A binder for the DUF86 domain-containing protein from Sphingobacteriaceae faces a mixed chemical problem. The site is largely helical, with leucine, valine and methionine lying close to charged and polar side chains. Covering nonpolar surface is generally favorable, but any polar group buried along with it needs a partner to replace the water it loses.

Target sequence: MRNDTLNDKTRLLHILEAISEIESYIITVDHSTFLDSSLVRNATLMQIQVIGEAVSHLSESLKSQSPEAEWRQIRSTRNIIAHQYFGIDFEIVWDIASVKLPIFKNQVQHILATSFNEPF

Starting minibinder, 78 residues: DDDDDDRRSARYRRLYNRLKRLLDRNKDGDDGPRAAFARRILKRFLRYFETYDDDDFDDDDLDDLFQLLKALISFFDN

Structure prediction before any mutation:
Amino acid sequence: MRNDTLNDKTRLLHILEAISEIESYIITVDHSTFLDSSLVRNATLMQIQVIGEAVSHLSESLKSQSPEAEWRQIRSTRNIIAHQYFGIDFEIVWDIASVKLPIFKNQVQHILATSFNEPF
Amino acid sequence: DDDDDDRRSARYRRLYNRLKRLLDRNKDGDDGPRAAFARRILKRFLRYFETYDDDDFDDDDLDDLFQLLKALISFFDN
């Protein structure tokens, strides 16, 4: 980010906003409906990219102090989702959105509460 | 270099303008919760363009945004 004064706390809050957006996109759809909706799956994909970018800019000090969080797995999601010959694997996008991000959300909320005195 | 930055910046502005025109054409509907959902997604990503610099978007990001734009256009065209 250019001339960005964002700090770890602000980046963590932006991560939670992006997860909330994804939750609002998928709250009423099942796996099959998600795959059939170009709008829902592409909006979800874009929010996952936002999350990965925010994680890549978090300080190594924060990541070292919170090793229980899945920083590397979240950071590498772009590489896992995109295949050179097959395009975007929306099955993986669904798994990230519906399974992995709820766990990561809890991890981020705990960090905010313990390291930055923010309530859940 | 400067030429790559100019091309990415032009692509960024083109995507922004297309998303904004799409919102302008579809902002006044009382057309139910599906259209409201699509407008919310549009507004969210337009807010992204307004919050971040065009230098923050690499070509992969712009590719993904272009697919999102196509999905939004298809949705409003029915």

However reasonable they seem, the structures and binding changes described here are computed, not measured.

On the binder's second helix, F37 and I41 lie against target Y25 and L39, F45 meets target M46 and Q47, and R40 and R44 pair with target glutamates. The third helix lines the target from S38 to M46. Each variant is made from, and compared with, the reference, meaning the best design so far.

Problem: What happens when the starting binder takes R40->Q and D60->E?

Solution: Predicted affinity falls sharply, and no reliable bound arrangement emerges. In the reference, R40 forms a salt bridge with target E21 and a hydrogen bond to target S24, while D60 only grazes target R78. Neutral glutamine cannot keep the charge pair, a plausible cost, although the longer acid at 60 may contribute.

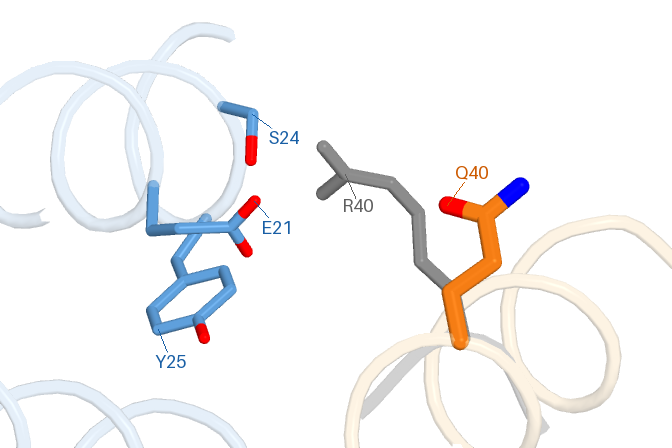
Binder R40->Q, with the old side chain in gray, the new one in orange, and target E21, S24 and Y25 in blue. The close-ups each come from a single predicted structure, whose polar contacts are dashed; a bond that most other predictions lack is treated as absent in the text.

Problem: How does the binder fare with I41->S and Y52->H?

Solution: Computed binding goes far down, leaving the binder's placement uncertain. I41 normally nestles among target Y25, L39 and A43, whereas Y52, in a binder loop, just brushes target H14. Putting a small polar serine in that nonpolar patch is the likelier cause, but the two effects are not separated.

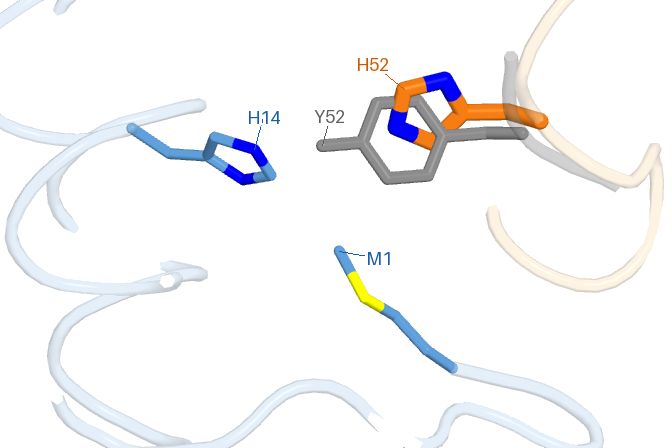
Binder Y52->H beside target M1 and H14.

Problem: What follows from D64->E and L68->W in the third helix?

Solution: The pair is predicted to weaken binding greatly. Both original residues touch target M46, and L68 also fits against target N42 and A43. Tryptophan may be too large there, and glutamate keeps a charge beside methionine, though there is no trustworthy complex in which to check either idea.

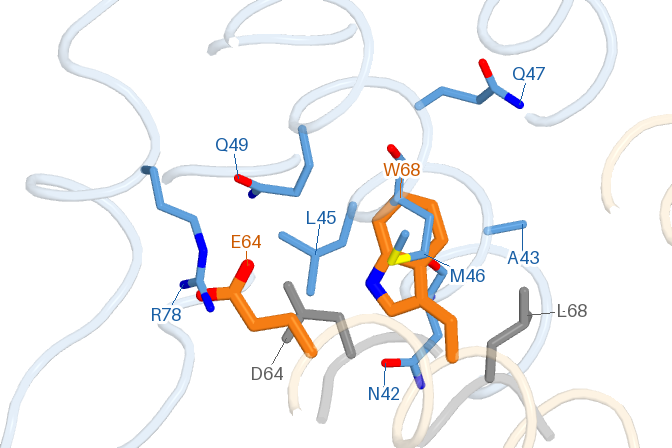
Binder D64->E and L68->W near target N42, A43, L45 and M46.

Problem: What does one added hydroxyl do, in F37->Y?

Solution: Predicted affinity falls steeply, and the binder has no well-defined position. F37 sits against target Y25, L39 and V40. Since this substitution comes alone, a reasonable inference is that the patch lacks either room or a hydrogen-bond partner for the hydroxyl.

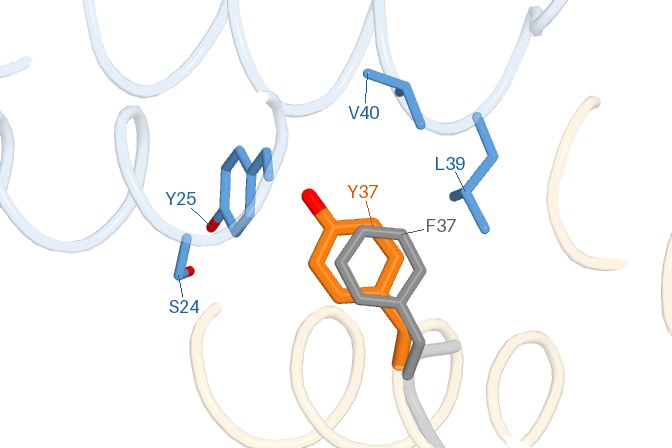
Binder F37->Y among target S24, Y25, L39 and V40.

Problem: Where do R40->E and L65->A lead?

Solution: Computed binding goes down a long way, with no dependable structure. Glutamate would face target E21 with a like charge in place of a salt bridge, and alanine offers target M46 less surface than L65 does. Either could explain the loss.

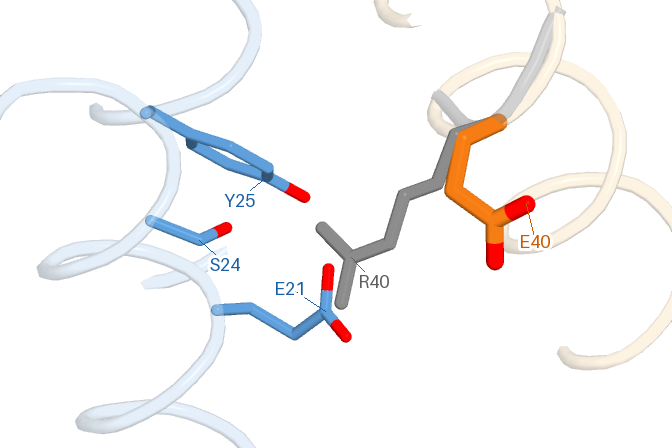
Binder R40->E next to target E21, S24 and Y25.

Problem: What about R40->H together with F45->Y?

Solution: This variant is predicted to weaken binding, and its docking is uncertain. Histidine is shorter than arginine and mostly neutral, so it probably pairs poorly with target E21. Tyrosine adds a polar tip where F45 meets target M46 and Q47, which may be a second cost.

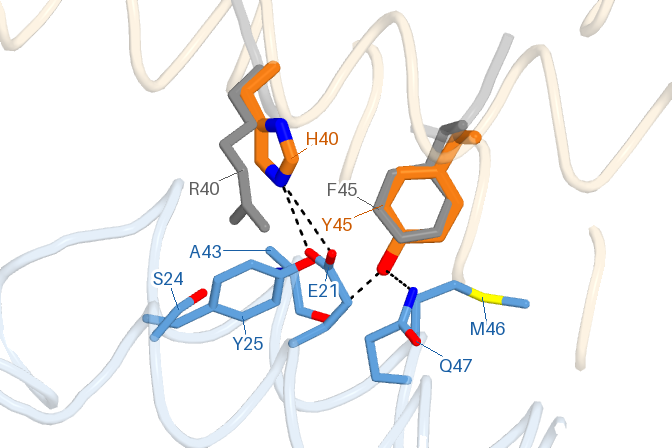
Binder R40->H and F45->Y with target E21, S24, M46 and Q47.

Problem: How do Y52->I and A71->H compare with the reference?

Solution: Predicted affinity falls far below it, and the new contacts cannot be read reliably. Y52 has little hold on target H14, while A71 rests directly on target S38. A histidine ring may crowd that close approach, though the loop substitution cannot be excluded.

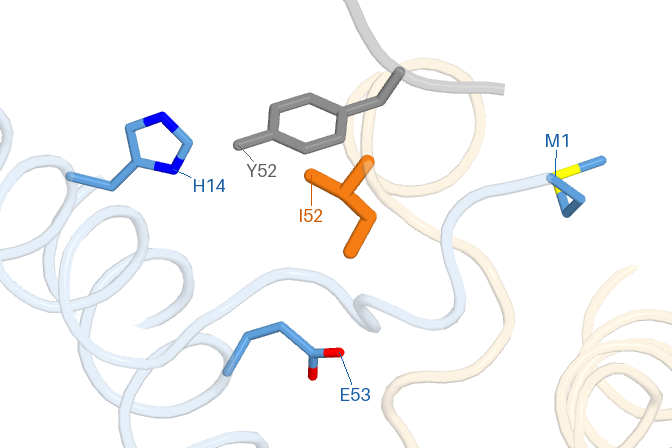
Binder Y52->I near target M1, H14 and E53.

Problem: What is the effect of F45->A with L72->A?

Solution: Computed binding goes down heavily, and no convincing complex forms. F45 covers target M46 and Q47, and L72 covers target L39. Trimming both to methyl groups probably strips useful packing from two helices at once.

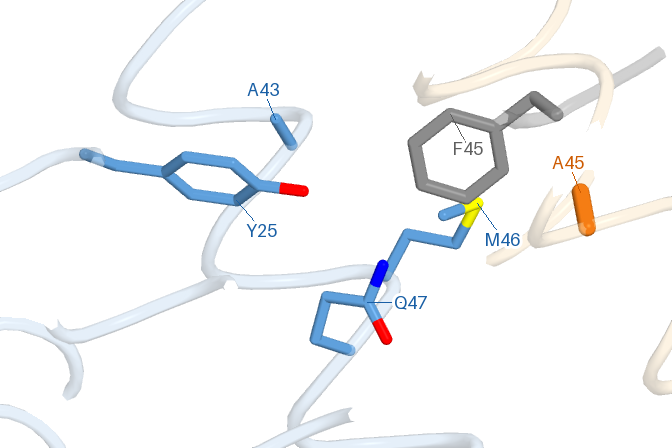
Binder F45->A facing target Y25, A43, M46 and Q47.

Problem: What does F75->L do near the binder's C terminus?

Solution: On its own, it is predicted to weaken binding severely, leaving the bound geometry unresolved. F75 leans on target L39. Leucine is also nonpolar, so the reach or flat face of the ring seems to matter.

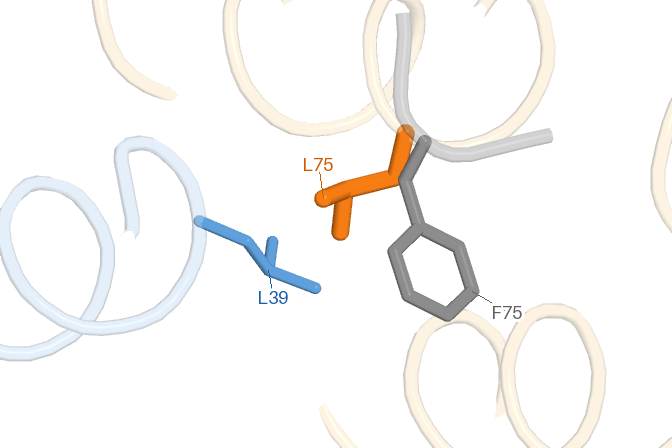
Binder F75->L opposite target L39.

Problem: How does the binder respond to D60->S and D64->A?

Solution: Predicted affinity rises sharply, and this variant becomes the reference. Where D64 touched target M46, A64 lies against target L45, and S60 lightly meets target Q49, R78 and I81. Binder D56 gains contact with target H57, and binder D61 a hydrogen bond to target Q49. Removing a carboxylate from a nonpolar surface plausibly lowers the cost of shedding water, but the credit belongs to the pair.

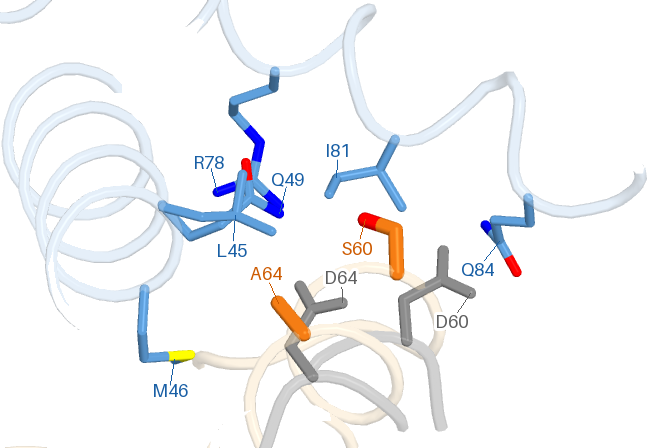
Binder D60->S and D64->A with target L45, M46, Q49, R78 and I81.

Problem: With S60 and A64 in place, what do F37->L and Y52->G bring?

Solution: Computed binding goes down. L37 keeps target Y25 but loses target L39 and V40, and G52 gives up faint contacts with target H14 and A54. Binder D56 also parts from target H57, and binder L68 from target M46. Leucine may underfill the patch, while glycine may loosen the loop.

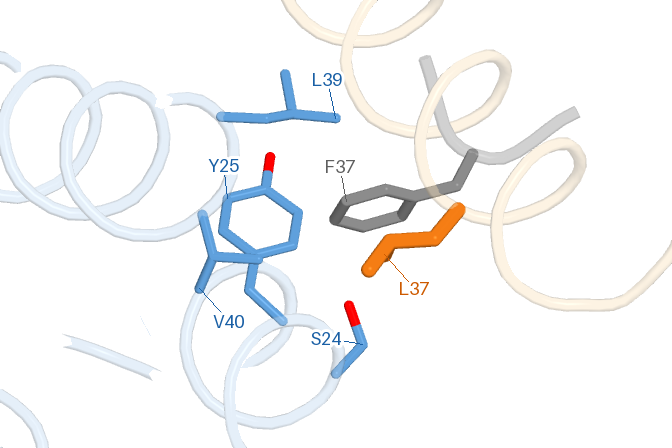
Binder F37->L beside target S24, Y25, L39 and V40.

Problem: What happens when R44->Y exchanges a charge for a ring?

Solution: The substitution is predicted to strengthen binding and is carried forward. The salt bridge to target E17 disappears, but Y44 still lies along target E17 and E21 and now reaches target Q47. Binder F49 gains target M46, while binder D56 loses target H57. Broader packing appears to outweigh this charge pair.

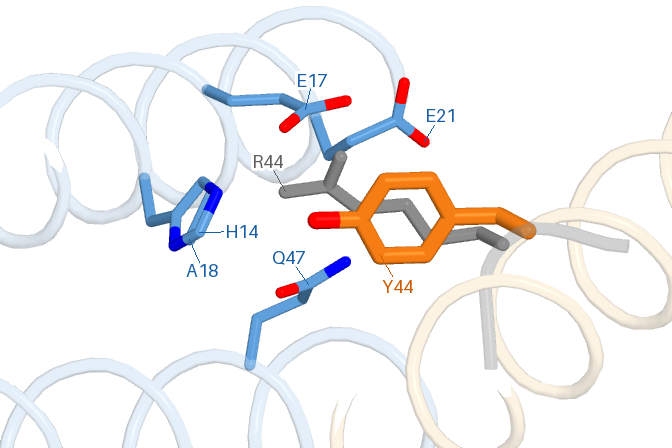
Binder R44->Y among target H14, E17, A18, E21 and Q47.

Problem: How does this new reference take F45->Y and A71->I?

Solution: Predicted affinity falls drastically, with no credible placement of the binder. F45 normally meets target M46 and Q47, and A71 tucks against target S38 and L39. Both substitutions add bulk where space may be tight. Each position has featured in earlier losses, but never alone.

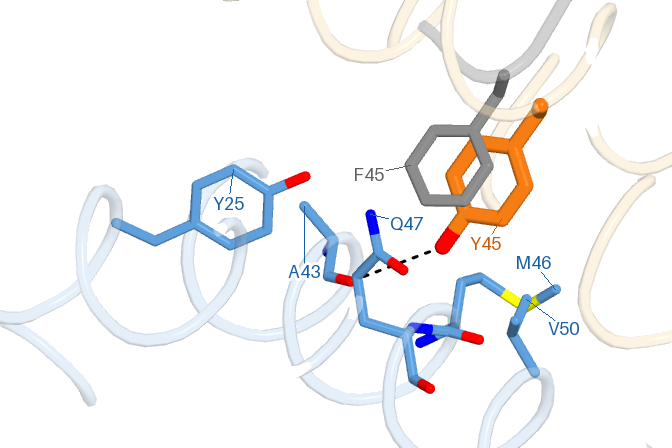
Binder F45->Y near target A43, M46, Q47 and V50.

Problem: What does Y52->T do by itself?

Solution: Computed binding stays about level, and the reference is kept. Here Y52 touches target L6 and H14 and hydrogen bonds to the latter. Threonine makes no lasting contact, and binder L65 also loses target M46. These contacts would suggest a loss, so they do not explain the result.

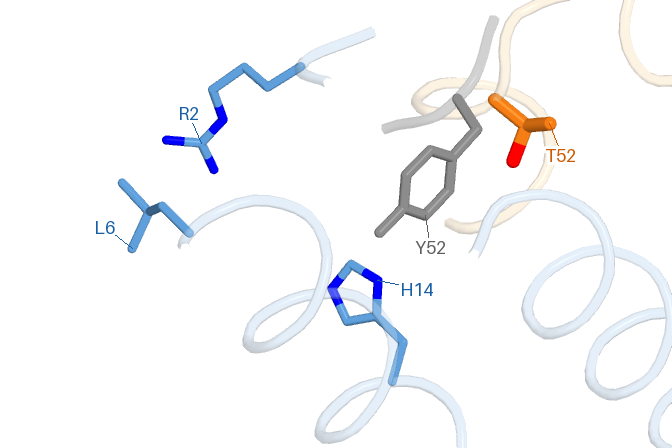
Binder Y52->T with target R2, L6 and H14.

Problem: What comes of combining Y44->R with A64->I?

Solution: Predicted affinity falls. R44 restores the salt bridge to target E17, I64 reaches target L45, M46, Q49 and Y85, and binder F45 and Y48 add contacts. However, binder F49 leaves target M46, and binder S60 loses its hydrogen bonds to target Q49. Undoing the tyrosine may be explanation enough, so isoleucine's own effect remains unknown.

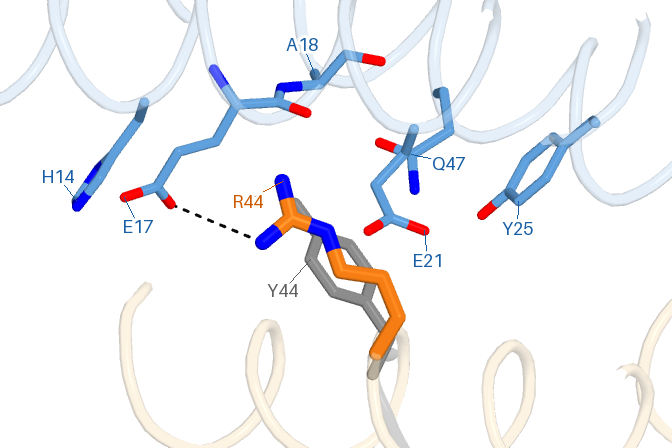
Binder Y44->R alongside target E17, E21 and Q47.

Problem: How do D56->Y in the loop and Q67->L in the third helix affect the design?

Solution: Computed binding goes up, and both substitutions join the reference. D56 and Q67 only skimmed target E53 and N42, respectively. Now Y56 lies against target E53 and H57, and L67 reaches target I88. This packing, perhaps with one less acid near target E53, seems to outweigh contacts lost by binder Y52, S60 and A64 and the approach of binder D58 to that same glutamate.

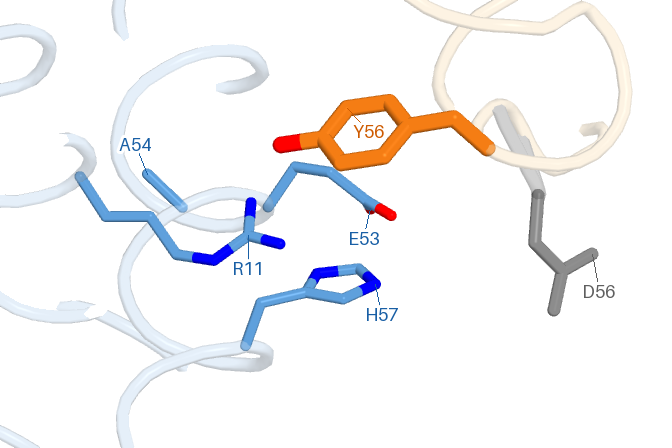
Binder D56->Y beside target R11, E53, A54 and H57.

Problem: What changes with the loop substitutions Y52->N and D53->G?

Solution: Predicted affinity is essentially unchanged, so the reference stands. Y52 now has only glancing contact with target R11 and H14, and N52 has no persistent partner. Neither residue at 53 engages the target, which suggests there is little to lose here.

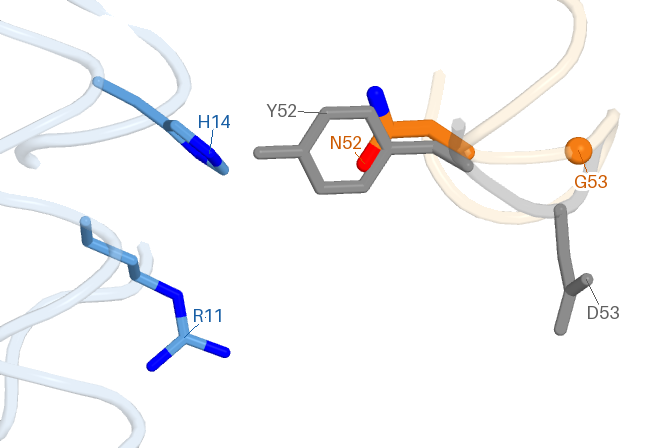
Binder Y52->N and D53->G near target R11 and H14.

Problem: What results from redistributing bulk with I41->F and F45->S?

Solution: The pair is predicted to weaken binding greatly. F41 keeps target Y25 and A43 but trades target L39 for M46, and S45 no longer holds target M46 or Q47. Binder F49 and A64 also lose target M46, and binder L67 loses target I88. The new ring apparently cannot replace the one removed a helical turn away.

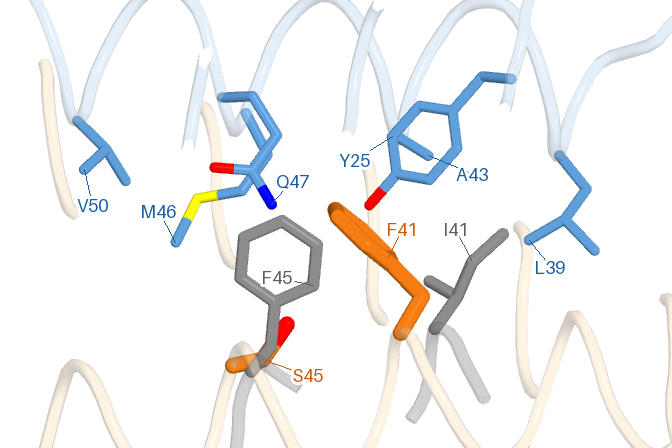
Binder I41->F and F45->S with target Y25, L39, A43, M46 and Q47.

The best design overall carries R44->Y, D56->Y, D60->S, D64->A and Q67->L. Its modelled interface is confident, and its predicted affinity is far above that of the start.

Final sequence: DDDDDDRRSARYRRLYNRLKRLLDRNKDGDDGPRAAFARRILKYFLRYFETYDDDYFDDSDLDALFLLLKALISFFDN

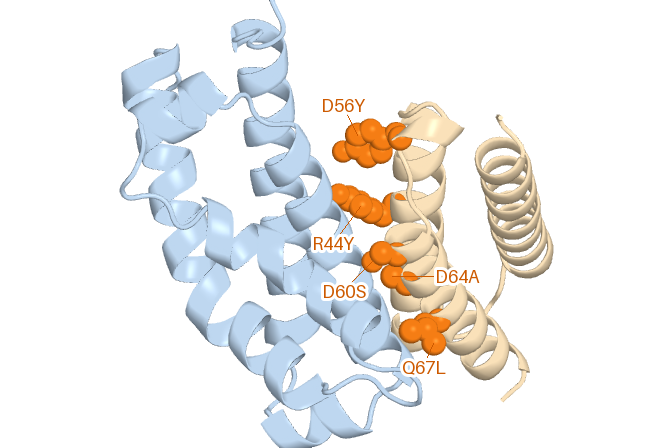
The whole final complex, with the target in pale blue, the binder in pale orange, and side chains that differ from the start as orange spheres.

The predictions favor a closely fitted nonpolar core. Binder F37, I41, L72 and F75 gather around target L39, while binder F45, F49 and L68 cover target M46. Phenylalanine is most clearly preferred at 37 and 75, where even a conservative single substitution greatly weakens predicted binding. Paired substitutions argue, less directly, against small or polar residues at 41 and 45 and against extra bulk at 68 and 71.

Around that core, the predictions favor arginine at binder position 40 facing target E21, and tyrosine at 44 along target E17, E21 and Q47. They also favor two pairs: small neutral residues in place of acids at 60 and 64, and a ring at 56 with leucine at 67, reaching target H57 and I88. Binder position 52 appears more permissive, accepting threonine or asparagine. The main things to avoid are charge against the target's nonpolar surface and changes to the shape of the core.